# Side-chain recognition between a minibinder and a Nudix hydrolase domain

Target, a Nudix hydrolase domain-containing protein: MNSKLHHIVRAVMIKDEKLLVAEYIGHHYFLPGGHVEVGESAENALRRELREELGVNCSIKQFLGVIENQWQAKETLHHEINHIFEIDSNELKSDFTPISKESHLAFHWIDFNKENINCYTIMPTPSVKELLERKLSDELLTFWISNF

Starting binder, 71 residues: MTQLERILANPQEARKVGRVLVKTSPKFKQGVEDLVQEFGAPSSSKKALKELDRRFKEYLAEAYREWERNQ

The predicted pose of the binder on its target:
Amino acid sequence: MNSKLHHIVRAVMIKDEKLLVAEYIGHHYFLPGGHVEVGESAENALRRELREELGVNCSIKQFLGVIENQWQAKETLHHEINHIFEIDSNELKSDFTPISKESHLAFHWIDFNKENINCYTIMPTPSVKELLERKLSDELLTFWISNF
Amino acid sequence: MTQLERILANPQEARKVGRVLVKTSPKFKQGVEDLVQEFGAPSSSKKALKELDRRFKEYLAEAYREWERNQ
Repeated sequence: MNSKLHHIVRAVMIKDEKLLVAEYIGHHYFLPGGHVEVGESAENALRRELREELGVNCSIKQFLGVIENQWQAKETLHHEINHIFEIDSNELKSDFTPISKESHLAFHWIDFNKENINCYTIMPTPSVKELLERKLSDELLTFWISNF
Repeated sequence: MTQLERILANPQEARKVGRVLVKTSPKFKQGVEDLVQEFGAPSSSKKALKELDRRFKEYLAEAYREWERNQ
């Protein structure tokens, strides 16, 4: 049994009451972001990932919390630790959807409301749903949860 | 340049075709599922993203050719 530890950063970007999400084409949705590299701070990793994915510079508004998740793929147990930040960028507007260079990915602005938080399966569930619901309700508590 | 080659060279066209194929080709749908299982959140590794994109396009091309043969 092999194991891998992933240190992930993810972005919550809300503009004009819309949330930016990413899609694995035809499969599921997730918050934009990626791996933190060795020697890199979580905040700098998020800025780098968003520059690479969206072509924009972003600012960190606040830290929202941590989500721990795991899954089994073949012979490997994957354990991920997600640091979630609220971000903003003056280079993005909710009426323009960023275009991914990767054919398997797309971005969407979705209305930030309870219905969409439930309808769009934004992975990992159920923790991302709970975090987004707290943000929607304007709760100021730092979130920490494990899905295992 | 064939229509398939044009589709594969343009990510937006590939996405449009991929969305249709996920609904109409069980083989393509399974291919996407296999990629999700293997790669998970692949955005941080250039090597992994390049391989994922290559395999996604291979599954798409295979499904598109099957669709063409059945027209």

The site centred on two stretches of the target, E23 to H28 and I99 to A106. Binder helices 2 and 4 reached both, helix 3 lay against the first, and the loop after helix 3 extended toward target G33 and H35. All structures and binding effects described here were predicted, and none was measured.

Each mutant was made from the working design, the best sequence up to that point, and compared with it. A replacement was carried forward only when its mutant scored above that design.

## The binder loop and helix 2

P42→I replaced a binder loop proline that rested on target Y24. The mutant scored level with the working design. The isoleucine lay against target I8 instead, apparently trading one nonpolar contact for another of similar worth.

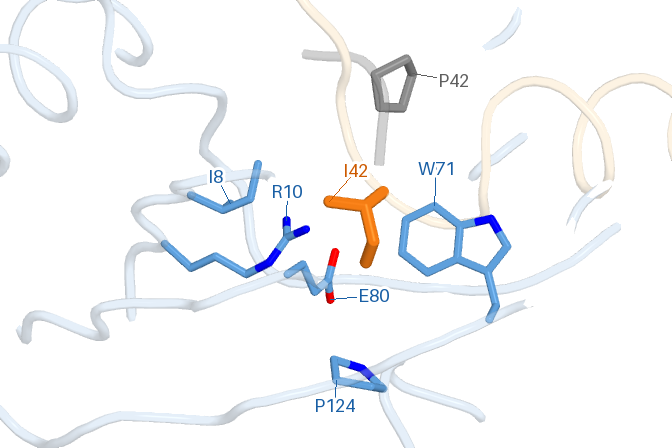
P42→I near target I8, R10 and W71, with the old binder laid onto the new pose, the old side chain gray, the new one orange and target residues blue. Here and below, any dashes link polar atoms that lie close in one sampled model; the text goes by what most predictions agree on, which may be fewer bonds.

G40→M added a side chain where the binder backbone formed a hydrogen bond to target Y24. The score was essentially unchanged. That bond gave way to packing against target W71, while binder P42, D53 and F56 gained contacts with target R10, H104 and I25, respectively. The gains may merely have offset the loss.

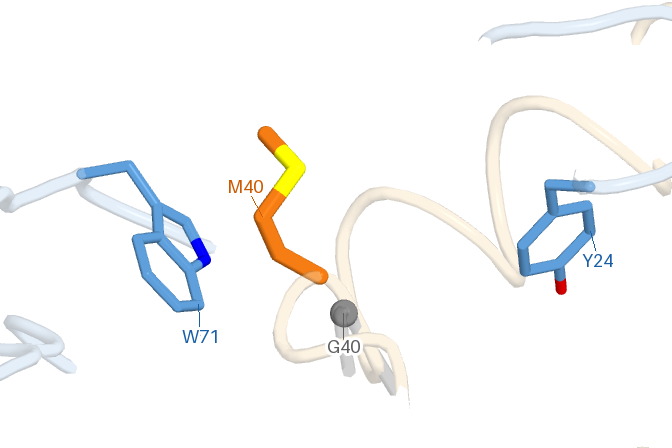
G40→M with target Y24 and W71.

G40→N put a polar residue in place of the same Y24-bonded glycine. It too scored on a par with the working design. Asparagine also met target W71, and binder E33 lost its hydrogen bond to target H27. Position 40 seemed tolerant of quite different chemistries.

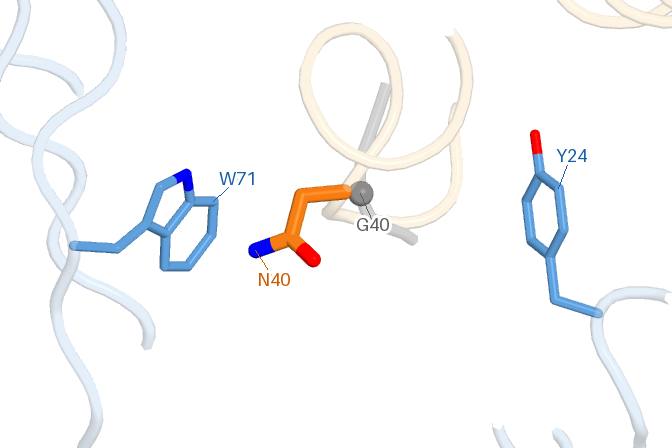
G40→N with target Y24 and W71.

P11→A changed a helix 2 proline that only grazed target S100, K101 and S103. The mutant scored about the same. Alanine remained just as peripheral, which probably explained the indifference.

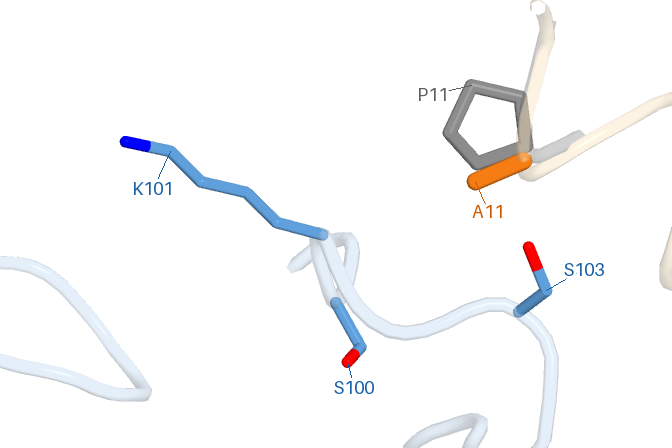
P11→A beside target S100, K101 and S103.

## Around target Y24 and the I99–H104 loop

R15→Q replaced a helix 2 arginine that lay against target I25, S103 and A106 and hydrogen-bonded to the backbone of S100, E102 and L105. The mutant scored above the working design and took its place. Glutamine kept these contacts except those to S100 and A106, while binder D53 gained packing with target S103 and hydrogen bonds to H104. The shorter, neutral side chain may have let this target loop settle better against helix 4.

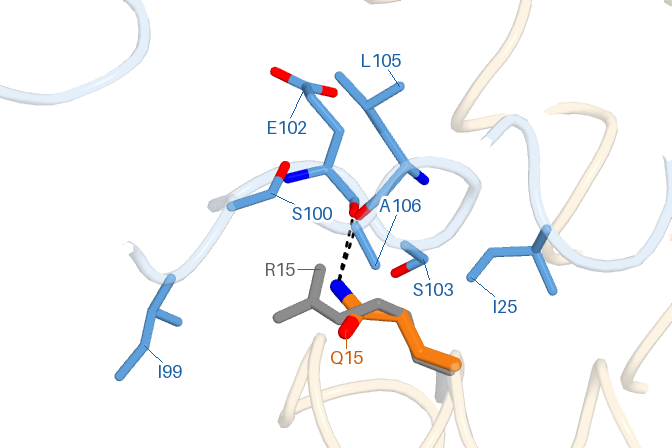
R15→Q among target I25, S100, E102, S103, L105 and A106.

L52→Q made a polar residue of the helix 4 leucine that touched target Y24 and H104. This mutant scored far above the working design and was carried forward. Glutamine retained contact with both rings and added a hydrogen bond to Y24. Tyrosine and histidine carry polar groups as well as flat faces, so an amide plausibly complemented them better than a hydrocarbon did.

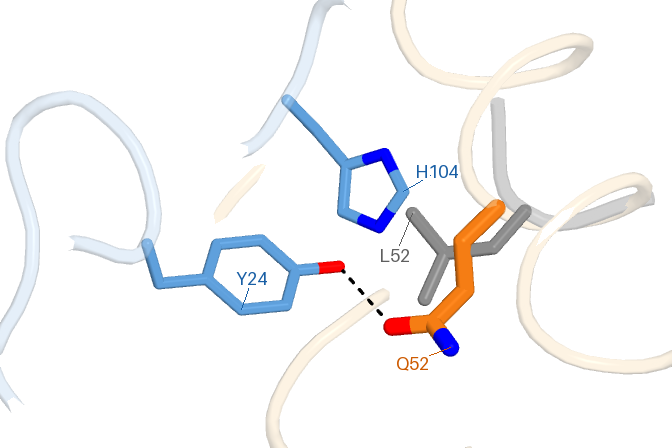
L52→Q with target Y24 and H104.

E33→D shortened a helix 3 acid that was hydrogen-bonded to target H27. The score hardly moved. Aspartate made the same bond, suggesting that either length could reach the histidine.

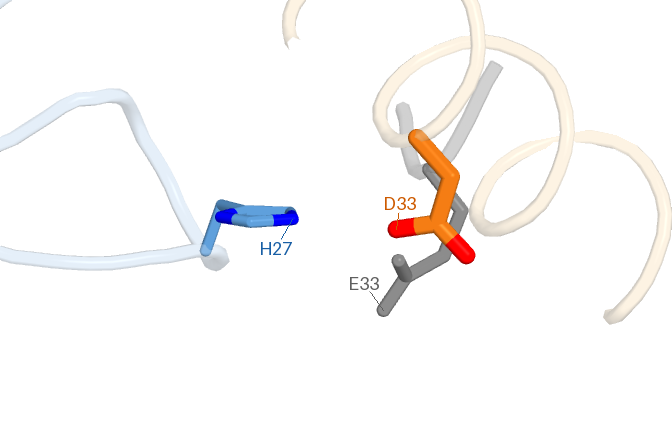
E33→D with target H27.

P11→Q replaced the binder proline that by now leaned on target K101. The mutant scored below the working design. Glutamine hydrogen-bonded to the backbone of target K101 and S103, but binder Q15 lost its bond to the backbone of target E102. The new contacts may have disturbed a more useful hold on the same loop.

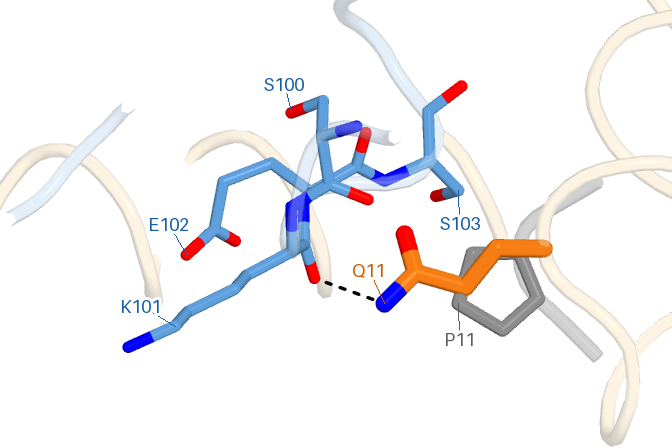
P11→Q beside target S100, K101, E102 and S103.

L35→Y enlarged a helix 3 residue that scarcely reached target Y24. It scored far below the working design. Tyrosine pressed against target Y24 and H104, while binder P11, Q15 and V32 lost contacts with target K101, E102 and Y24, respectively. The ring probably crowded a region already served by binder Q52, shifting the interface around it.

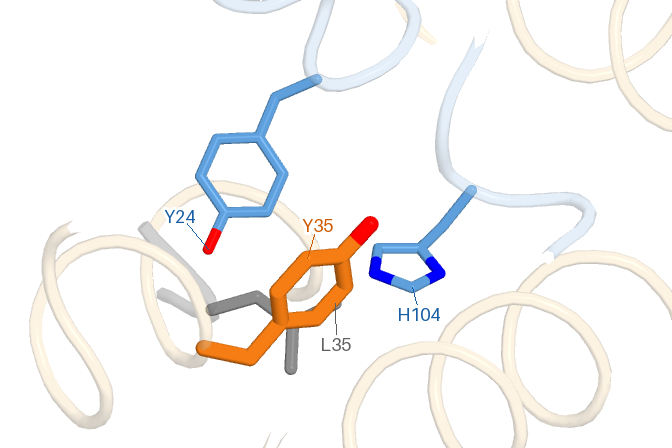
L35→Y with target Y24 and H104.

Q52→A removed the binder amide that bonded to target Y24 and lay against both Y24 and H104. The mutant scored below the working design. Alanine touched only H104, consistent with the interaction with Y24 being important to glutamine's advantage.

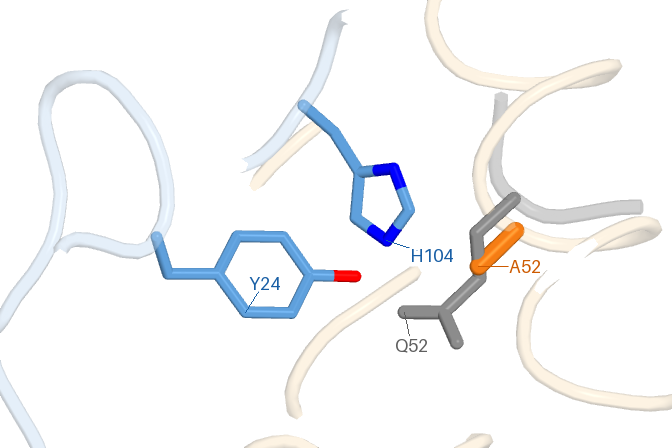
Q52→A with target Y24 and H104.

## The surfaces near target F30, E23 and W71

S43→W put a large ring on the binder loop, where serine then touched target I8. The mutant scored level with the working design. Tryptophan contacted target A22, F30, P32, G33, L105 and F107 and hydrogen-bonded to target E53. The contacts did not explain why so extensive a fit brought no gain.

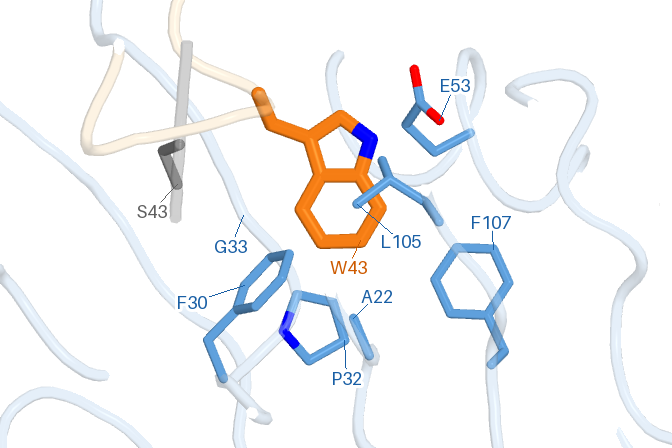
S43→W among target A22, F30, P32, G33, E53, L105 and F107.

R19→Y replaced a helix 2 arginine that formed a salt bridge with target E23 and rested on I25. It scored below the working design. Tyrosine still touched I25 and hydrogen-bonded to E23, but a neutral hydroxyl was probably a poorer partner for the carboxylate than a positive charge.

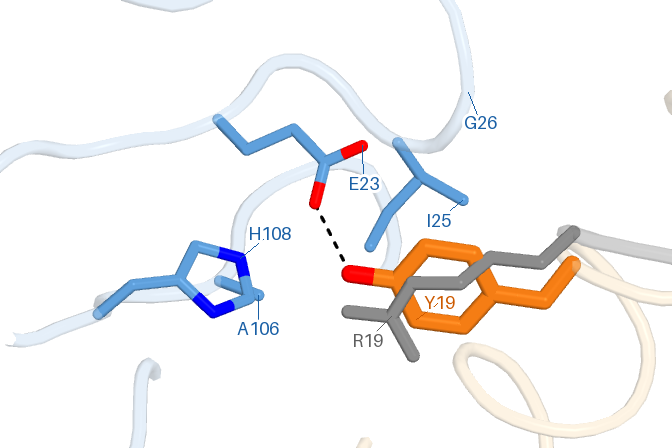
R19→Y near target E23, I25 and G26.

F39→V shrank a helix 3 residue in only glancing contact with target W71. The mutant scored below the working design. Valine just brushed target H6 and W71, and binder Q52 lost its packing against target Y24. The phenylalanine may have acted indirectly, supporting the binder helices that presented other side chains.

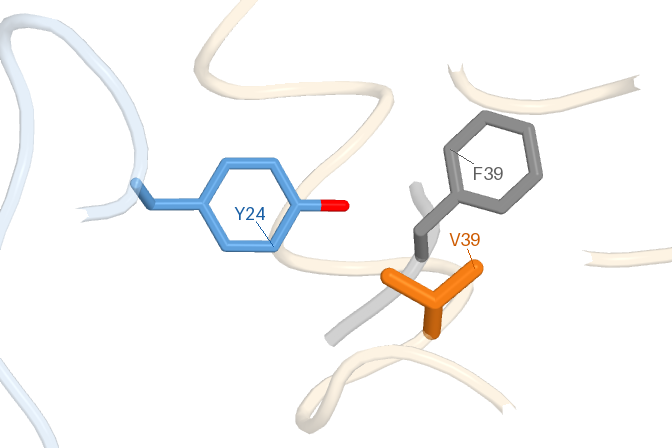
F39→V with target Y24.

Q15→K restored a positive charge where binder glutamine touched target I25 and S103 and bonded to the backbone of E102 and L105. This mutant scored below the working design. Lysine kept those contacts and, like the original arginine, also reached target S100 and A106. A long cation seemed to suit the position less well, perhaps because stripping water from its charge was costly.

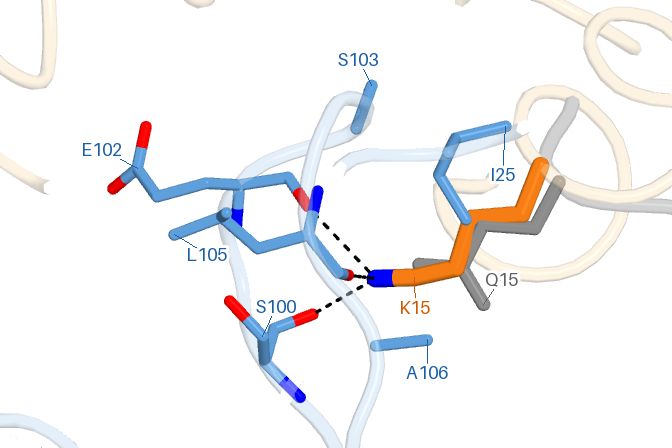
Q15→K among target I25, S100, E102, S103, L105 and A106.

Q15→Y exchanged the same backbone-binding glutamine for an aromatic residue. It also scored below the working design. Tyrosine bonded to target E23 and lay against I25, L105 and A106, but gave up the hydrogen bonds to the target backbone. Taken together, the variants pointed to a preference for a compact, neutral hydrogen-bonding group.

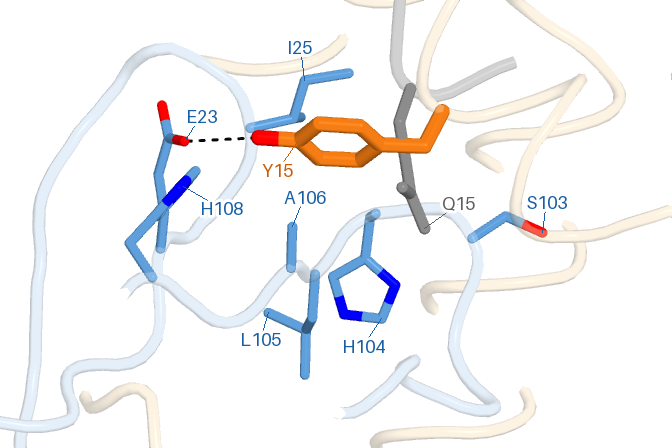
Q15→Y near target E23, I25, L105 and A106.

## Along target Y24 to F30

V22→F enlarged a helix 2 residue that sat against target G26. The mutant scored above the working design and succeeded it. Phenylalanine covered G26 and extended to target H27. Glycine leaves the backbone exposed, and a flat ring probably covered that surface better than a small branched group.

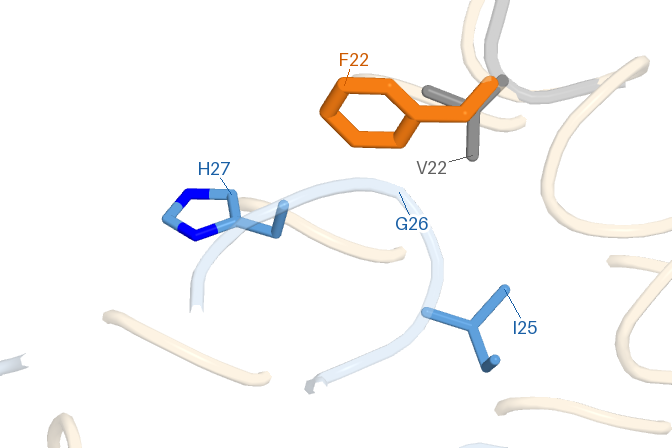
V22→F with target I25, G26 and H27.

Q52→L returned leucine to binder position 52, where glutamine touched target H104 and hydrogen-bonded to Y24. It scored below the working design. Leucine packed against both rings without the hydrogen bond, again suggesting that packing alone was worth less here.

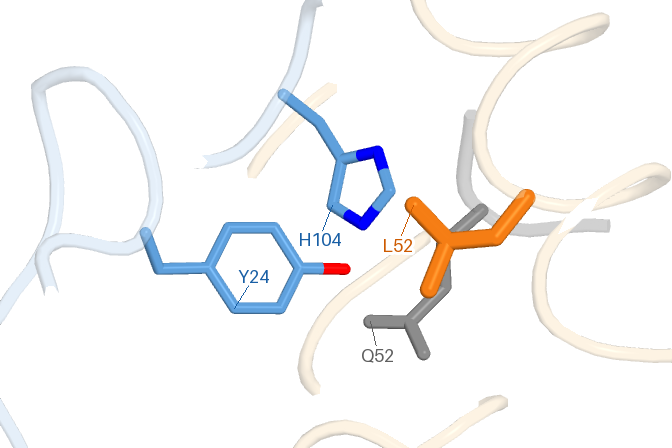
Q52→L with target Y24 and H104.

F22→L substituted an aliphatic side chain for the binder ring on target G26 and H27. The mutant scored far below the working design. Leucine touched target I25 and G26 but missed H27, which also lost contact with binder V32, though it gained a hydrogen bond from binder E33. Since valine had missed H27 too, shape and reach probably mattered more than hydrophobicity alone.

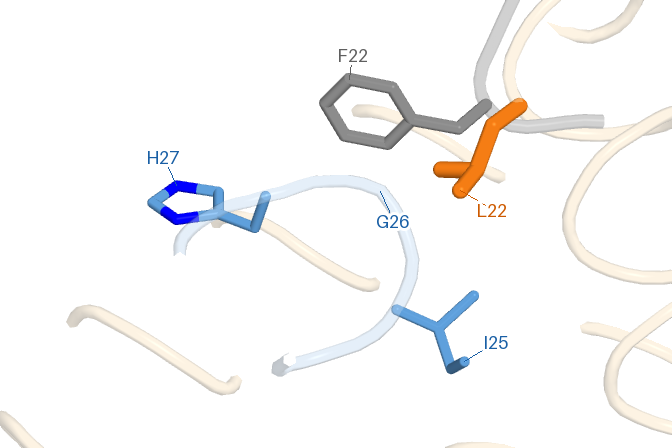
F22→L with target I25, G26 and H27.

P42→G removed the binder loop proline, which at this stage rested on target F30. The mutant scored above the working design and was kept. Glycine only skimmed target R10 and F30, but the backbone of neighbouring binder A41 gained a hydrogen bond to target H28. Glycine may have allowed a loop conformation less accessible to proline or to the isoleucine tried in the starting design.

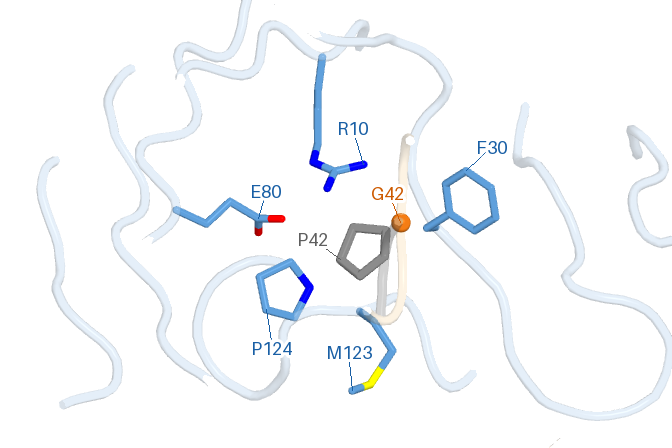
P42→G near target R10, F30 and M123.

## The assembled interface

The best design overall carried R15→Q + V22→F + P42→G + L52→Q. It scored far above the starting binder, and its interface was predicted with confidence.

Its sequence: MTQLERILANPQEAQKVGRVLFKTSPKFKQGVEDLVQEFGAGSSSKKALKEQDRRFKEYLAEAYREWERNQ

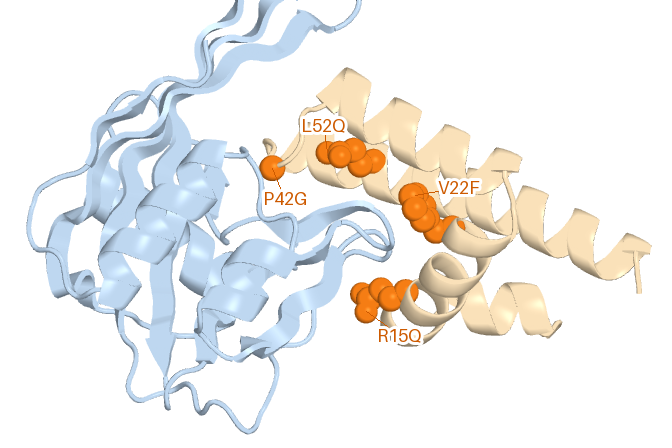
The final complex, with the target pale blue, the binder pale orange and the side chains that differ from the start as orange spheres.

On binder helix 2, the predictions favored a neutral amide at position 15 for the backbone of target E102 and L105, a positive residue at 19 opposite target E23, and an aromatic ring at 22 over target G26 and H27. On helix 4 they favored glutamine at 52, which combined packing against target Y24 and H104 with a hydrogen bond to Y24. Binder V32, V36 and F56 supplied further nonpolar contact, although they were never varied. Phenylalanine at binder position 39 and glycine at 42 appeared to help indirectly, while 33, 40 and 43 accepted the replacements tried without gain.

The predictions disfavored long cations or tyrosine at binder position 15, tyrosine at 19 or 35, the aliphatic residues tried at 22, 39 and 52, and glutamine at 11. Several of these made new contacts, so predicted binding seemed to depend less on touching more of the target than on matching its local chemistry while preserving neighbouring interactions.